Student: How does an antibody grip a surface that mixes positive charges, acids, exposed strand backbone and greasy patches? The target is an SMP-30/gluconolactonase/LRE family protein from Chloroflexota, possibly just one domain, and the binder is an Fv, numbered sequentially along each chain.

Target: MEVAPLHTRVEKQIQTAAGEIVLESHGGFPKDESNLYLLGADGKVIWKAEKPDPRTLYSRIKLNDDYTLSTYTINGHLCELDLKTGKIISSSSLS

Starting design: VH: QVQLQQPGAELVQPGTSVRLSCKASGYTFNFFVIHWVKQRPGQGLEWIGEILPIMGIKNYNEKFKTKATLTVDKSSSTAYMQLSSLTSEDSAVYYCTRDDFKTFYLDYWGQGTLVTVSA VL: DIQMTQSPASLSASVGETVTITCRASGNIGYDLAWYQQKQGKSPQLLVYNTNTLYDGVPSRFSGSESGTQYSLKINSLQPEDFGSYYCQHDSNSNETFGSGTKLELK

Structure prediction before any mutation:
């Protein structure tokens, strides 16, 4: 799926049965939004990822074998997200 | 200074198991993913799998799910890979390598362990 | 799953020449792609990450680029220490995929 980014460039995209996972580069992305989201086949946002802190953005994603999404924020949080909802299952501060 | 220390060689018999070690130093072990990579002589790189020590999350290449088992000992900052039911196809160099979790790249590599499965 | 098709499999070149190695992804992956160099008998070393960002200490004669689903590593003014094998890498769908490799031989 070719993705038209919301604000910045597509850093990574992953095709899944639930849709297209998209991470946009955090540089220049609005901090009051989420730079990690799931797109449906129609190109509409199904969810925007919950953030552990409203003033941070995601810098990395990895889709795990159990279909959880491992993520890292620029302010040092490691989060596991539920792929169906984009909600945080667990979070650790790496500071 | 980041280092991943691996034994240079292991000589093993077919049908047995071997546990390869990767001792990390110079960084906070728990926060970085350790990957394992296979390279047979004259061949390319094959990704085996990864483990994130702080969360215990493991991911495997499907080809290796029954061959390899990844573990860590956080107290000694050491990652392990056990290879089971060894055959001549398992004779290779096995690398451990560190993943900078922020931007995903394999920035530090061990020197590799040459596993030789003798007849 | 995303397949990474690397070409050429081998390449001969002289010192001072410019060479280009390519990887093509079977689908859209974004900018998160890396390049590694492996000299004979040594571990791989990171050269480029995020398509075009040079790792610390890598000479500026190396550069990465993309066009759609094609990713390229360019080496300007080839030096004797540049021969060896080169691999691209992308992580997708809980699996990491290395390209098949390119052996760069000194002519």
């Amino acid at each position: 799926m070719e993705v038209a980014p919301l604000h910045t460039r597509v850093e990574k995209q992953i095709q899944t049965a639930a849709g297209e996972i998209v991470l946009e580069s955090h540089g220049g992305f609005p901090k009051d939004e989420s730079n990690l989201y799931l797109l449906g086949a129609d190109g509409k946002v199904i969810w925007k990822a919950e953030k552990p802190d409203p003033r941070t953005l995601y810098s990395r994603i990895k889709l795990n074998d159990d279909y959880t999404l491992s993520t890292y924020t620029i302010n040092g949080h490691l989060c596991e997200l539920d792929l169906k909802t984009g909600k945080i299952i667990s979070s650790s501060s790496l500071s | 200074q980041v280092q991943l220390q691996q034994p240079g060689a292991e000589l093993v018999q077919p049908g047995t198991s071997v546990r390869l070690s990767c001792k990390a130093s110079g960084y906070t072990f728990n926060f970085f993913v350790i990957h394992w990579v296979k390279q047979r002589p004259g061949q390319g790189l094959e990704w085996i799998g990864e483990i994130l020590p702080i969360m215990g999350i493991k991911n495997y290449n499907e080809k290796f799910k029954t061959k390899a088992t990844l573990t860590v000992d956080k107290s000694s900052s050491t990652a392990y890979m056990q290879l089971s039911s060894l055959t001549s196809e398992d004779s290779a160099v096995y690398y451990c390598t560190r993943d900078d979790f922020k931007t995903f790249y394999l920035d530090y590599w061990g020197q590799g362990t040459l596993v030789t499965v003798s007849a | 799953d995303i397949q990474m098709t690397q070409s050429p499999a081998s390449l001969s070149a002289s010192v001072g020449e410019t060479v280009t190695i390519t990887c093509r992804a079977s689908g859209n992956i974004g900018y998160d792609l890396a390049w590694y160099q492996q000299k004979q008998g040594k571990s791989p070393q990171l050269l480029v990450y995020n398509t075009n960002t040079l790792y610390d200490g890598v000479p500026s004669r190396f550069s990465g680029s993309e066009s759609g689903t094609q990713y390229s590593l360019k080496i300007n003014s080839l030096q004797p220490e540049d021969f060896g094998s080169y691999y691209c890498q992308h992580d997708s769908n809980s699996n990491e995929t290395f390209g098949s490799g390119t052996k760069l031989e000194l002519k």

Tutor: Charges buried at an interface need partners to replace the water they lose, while greasy patches need a close fit. The target presents basic K12, R60 and K62, acidic E11, D65 and E80, and nonpolar L78 and L94. All structures and outcomes here are computed rather than measured.

Student: What does heavy-chain D99E do in CDR-H3?

Tutor: It ranks worse than the starting design, which remains the running best. Both acids form a salt bridge with target R60, and heavy-chain F104 gains contact with target Y72. The contacts don't explain the decline, though the extra methylene may fit less comfortably.

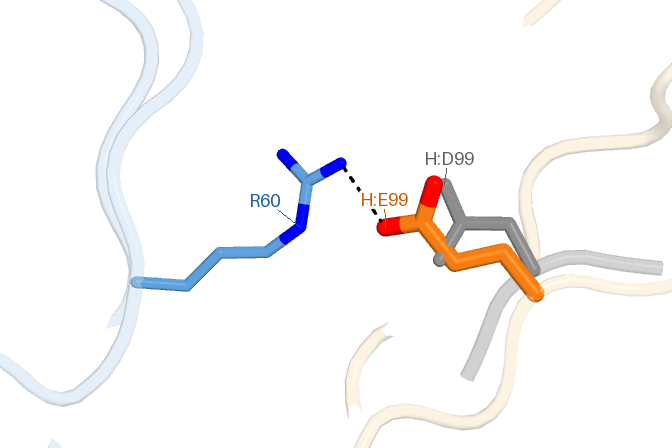
Heavy-chain D99E beside target R60, with the old side chain gray, the new one orange and target residues blue. In every panel, a dashed line is a polar contact in that particular model; only those that persist from model to model count as bonds in the text.

Student: And light-chain I29W, in CDR-L1?

Tutor: Predicted binding is much weaker. Isoleucine's backbone hydrogen-bonds to that of target Q13. Tryptophan loses this bond and only grazes target E11 and K12, while light-chain N28 loses contact with Q13. The bulky ring probably displaces the loop.

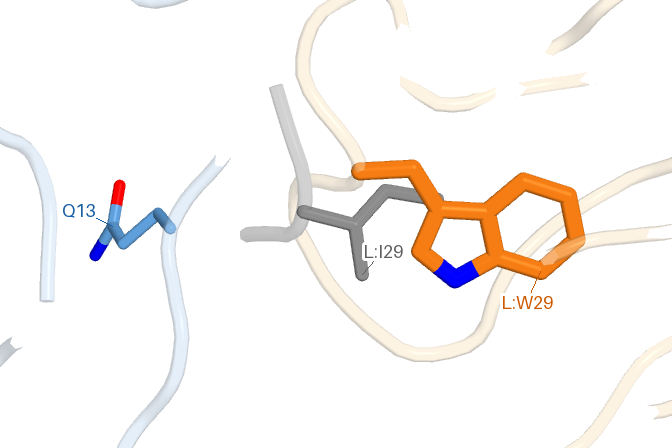
Light-chain I29W near target Q13.

Student: What about light-chain D32L, in the same loop?

Tutor: This variant ranks worse. Leucine keeps the backbone bond to target E11 but cannot replace aspartate's salt bridge with target K12. Light-chain I29 and N50 also lose hydrogen bonds to the target. Nonpolar contact seems a poor substitute for pairing the lysine's charge.

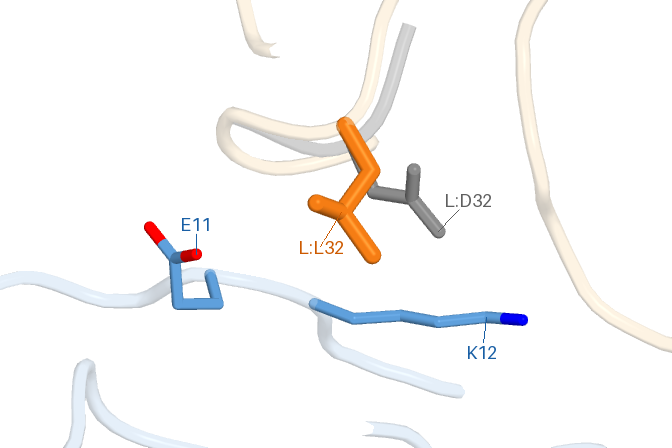
Light-chain D32L with target E11 and K12.

Student: Suppose heavy-chain M55K is combined with light-chain D32E?

Tutor: The modelled interaction gets stronger, making this the running best. In CDR-H2, methionine lay against target L78 and E80; lysine keeps the L78 contact and hydrogen-bonds to target S90 and S92. The glutamate preserves the bonds to target E11 and K12, although light-chain S94 loses its hydrogen bond to target D65. Lysine's polar tip plausibly helps, but neither mutation is isolated, so both carry forward without individual credit.

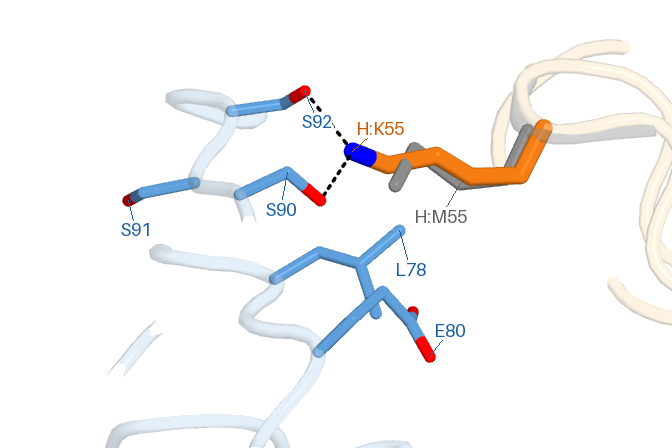
Heavy-chain M55K with target L78, E80 and S90 to S92.

Student: How do heavy-chain T103I and light-chain I29D fare?

Tutor: Together they rank worse than the running best. Either residue at 103, in CDR-H3, only brushes target R60. Aspartate at 29 keeps the backbone bond to target Q13, but neighbouring light-chain N28 and Y31 lose hydrogen bonds to target M1 and V10. CDR-L1 may be unsettled, though either mutation could be responsible.

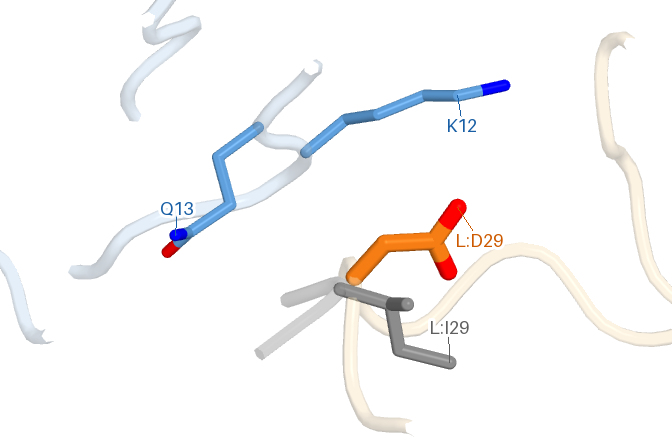
Light-chain I29D near target K12 and Q13.

Student: What happens with heavy-chain F31S, in CDR-H1?

Tutor: It is predicted to strengthen binding and joins the running best. Phenylalanine rested against target L94, which serine hardly reaches. No new contact explains the gain; perhaps that ring was awkwardly placed or too exposed.

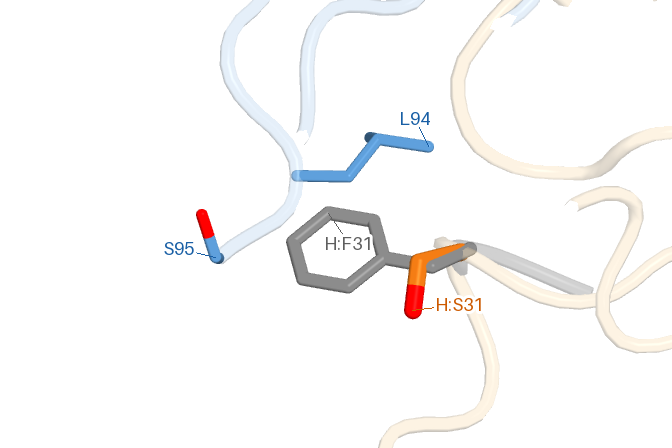
Heavy-chain F31S beside target L94 and S95.

Student: And heavy-chain L52I with light-chain G30Y?

Tutor: The pair ranks far worse. In CDR-H2, isoleucine largely gives up leucine's contact with target L78. In CDR-L1, tyrosine presses against target V10 through Q13, which glycine only skimmed, and hydrogen-bonds to Q13. Meanwhile, heavy-chain F101 loses contact with target R60 and K62, and heavy-chain K102 loses its backbone bond to target S59. Local gains may be costing fit elsewhere.

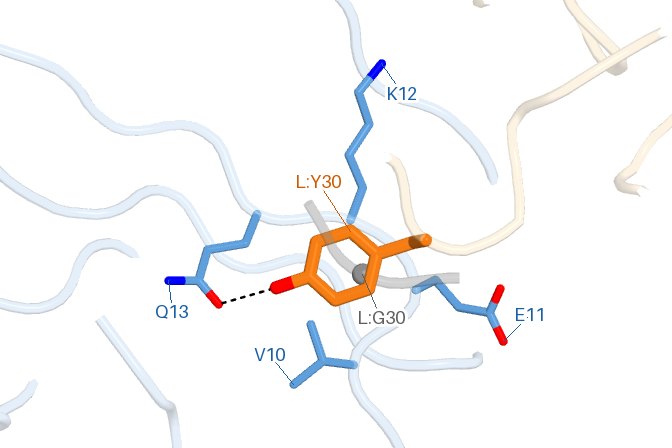
Light-chain G30Y along target V10 through Q13.

Student: What comes of heavy-chain D99E plus F104Y, both in CDR-H3?

Tutor: Predicted binding weakens sharply. Glutamate bridges to target K62 as well as R60, and tyrosine keeps the ring's R60 contact while hydrogen-bonding to target S59. However, the binder shifts, and heavy-chain F101 trades target R60, K62 and S70 for L94 and S95. That displacement may outweigh the added bonds.

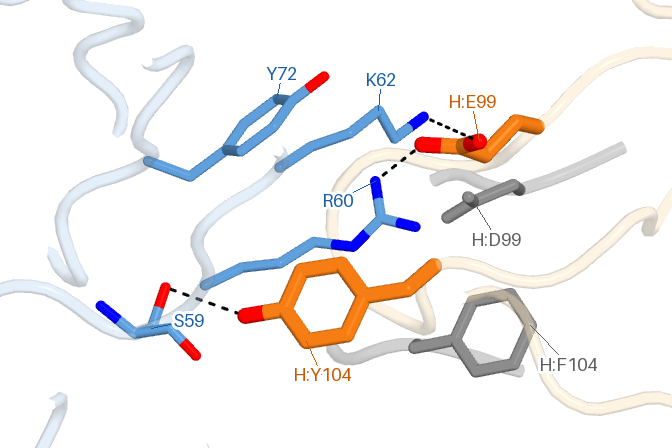
Heavy-chain F104Y and D99E with target S59, R60, K62 and Y72.

Student: What about light-chain G30Y alone?

Tutor: It ranks far worse, so it needs no help from L52I to do harm. Tyrosine again lies along target E11 to Q13, while hydrogen bonds to target S59 and M1 disappear. Glycine's small size or backbone freedom probably lets the loop sit close to the strand.

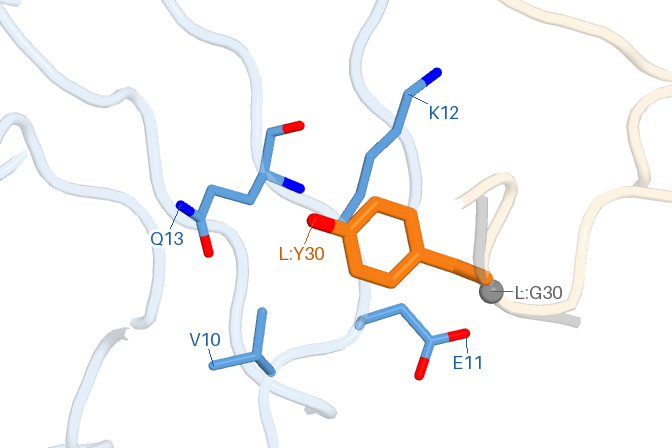
Light-chain G30Y near target V10 through Q13, with the old binder laid onto the new pose.

Student: And heavy-chain F104Y alone?

Tutor: The modelled interaction gets weaker. Both rings rest against target R60, and heavy-chain D100 and F101 gain backbone bonds to it. The contacts leave the loss unexplained, although a hydroxyl can be costly to remove from water.

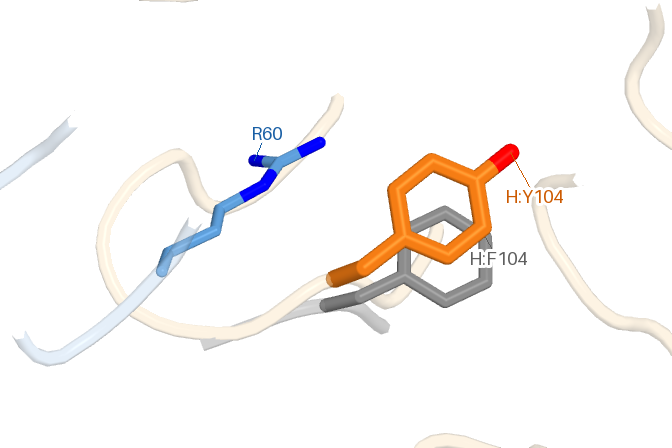
Heavy-chain F104Y beside target R60.

Student: How does heavy-chain K55F compare?

Tutor: It is predicted to weaken binding greatly. Phenylalanine spreads across target L78 to E80 and S90 to S92 but cannot make lysine's hydrogen bonds to the serines. Light-chain E96 gains a salt bridge with target K62, yet bonds to target S59 and M1 vanish. A rigid, nonpolar ring seems ill suited to this partly polar patch.

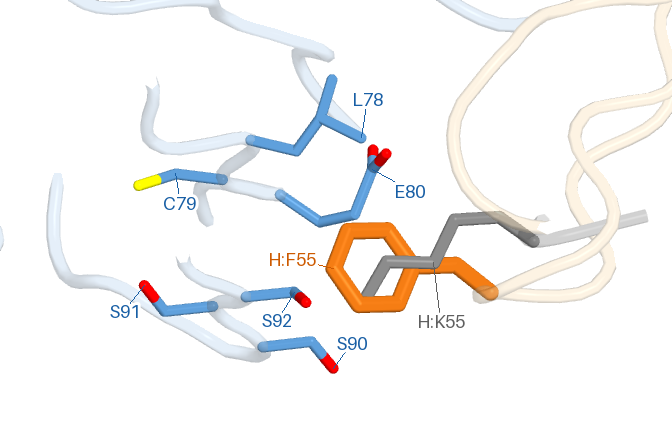
Heavy-chain K55F with target L78 to E80 and S90 to S92.

Student: What does light-chain T51V do in CDR-L2?

Tutor: It ranks worse. Neither residue touches the target consistently, but among other rearrangements, heavy-chain F101 leaves target R60, K62 and S70 for L94. Any effect is presumably indirect, perhaps through threonine's hydroxyl supporting the loops.

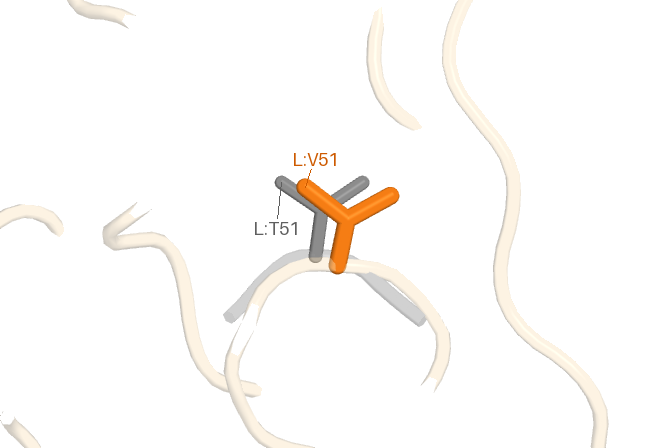
Light-chain T51V, with no target residue close enough to draw.

Student: And heavy-chain N59S with light-chain D91G?

Tutor: Predicted binding is far weaker. In CDR-H2, serine loses asparagine's hydrogen bonds to target N64 and D65. In CDR-L3, glycine keeps a backbone bond to target K12 but forfeits aspartate's salt bridges with K12, R60 and K62. Both losses look costly, but their shares can't be separated.

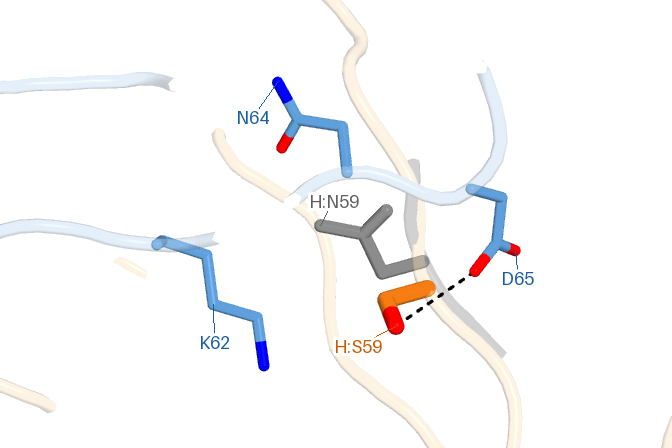
Heavy-chain N59S near target K62, N64 and D65.

Student: What about heavy-chain D99E alone, on the current running best?

Tutor: Here it ranks far worse. Glutamate adds a salt bridge to target K62 alongside R60, but heavy-chain F101 again exchanges target R60, K62 and S70 for L94 and S95. The longer acid seems to disturb CDR-H3 even without F104Y.

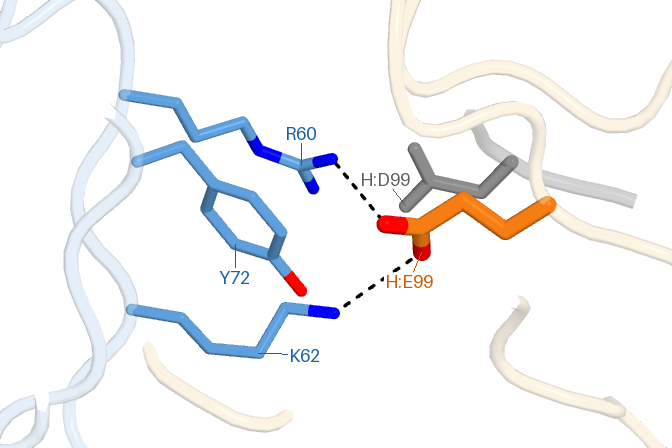
Heavy-chain D99E with target R60, K62 and Y72.

Student: And heavy-chain D99E with T103K?

Tutor: This variant ranks worse. Glutamate again pairs with target R60 and K62, while lysine, like threonine, scarcely meets R60. Heavy-chain F101 loses its R60 contact, and the bond to target S59 goes. The setback is smaller than with D99E alone, for reasons the contacts leave unclear.

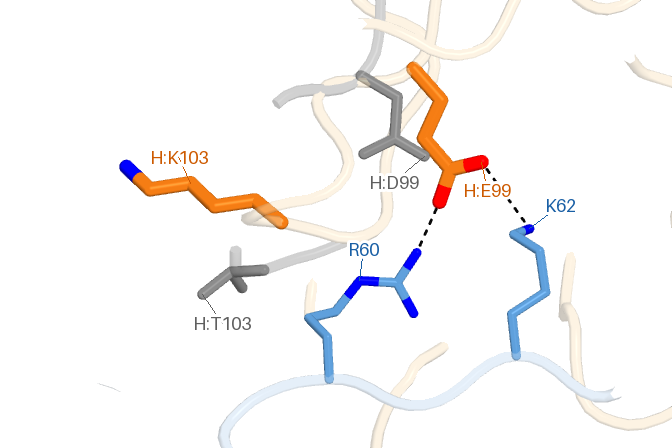
Heavy-chain D99E and T103K near target R60 and K62.

Student: Which design comes out best overall?

Tutor: The one carrying heavy-chain F31S and M55K with light-chain D32E. It ranks better than the start, and its interface is predicted with confidence.

Final design: VH: QVQLQQPGAELVQPGTSVRLSCKASGYTFNSFVIHWVKQRPGQGLEWIGEILPIKGIKNYNEKFKTKATLTVDKSSSTAYMQLSSLTSEDSAVYYCTRDDFKTFYLDYWGQGTLVTVSA VL: DIQMTQSPASLSASVGETVTITCRASGNIGYELAWYQQKQGKSPQLLVYNTNTLYDGVPSRFSGSESGTQYSLKINSLQPEDFGSYYCQHDSNSNETFGSGTKLELK

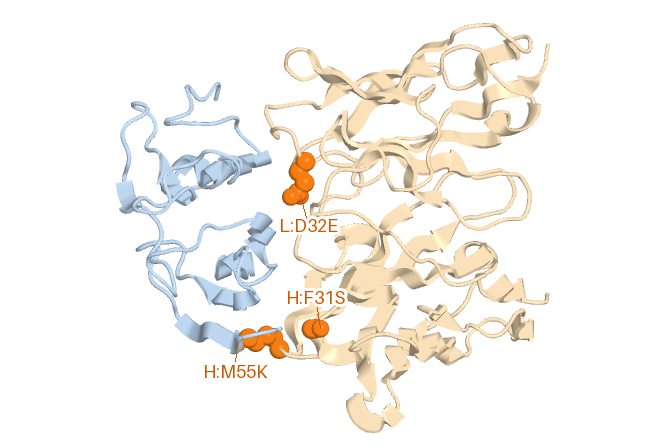
The final complex, with the target pale blue, the binder pale orange and the changed side chains as orange spheres.

Student: So what does this target want from a binder?

Tutor: The predictions favor acids facing target K12, R60 and K62: light-chain E32 and D91, and heavy-chain E50 and D99, with the shorter acid preferred at 99. Heavy-chain F101 and F104 supply aromatic contact around target R60. In heavy-chain CDR-H2, the best design has L52 against target L78, K55 reaching target S90 and S92, and N59 bonding to target N64 and D65, though K55's benefit over methionine is never isolated.

They also favor serine at heavy-chain 31, threonine at light-chain 51, and light-chain I29 and G30 in the loop that pairs with the target backbone from V10 to Q13. Avoid aromatic bulk at light-chain 29 and 30 or heavy-chain 55, a hydroxyl on heavy-chain F104, and leaving the target's positive charges unpaired. In these models, an added contact often fails to pay when the surrounding loops lose their fit.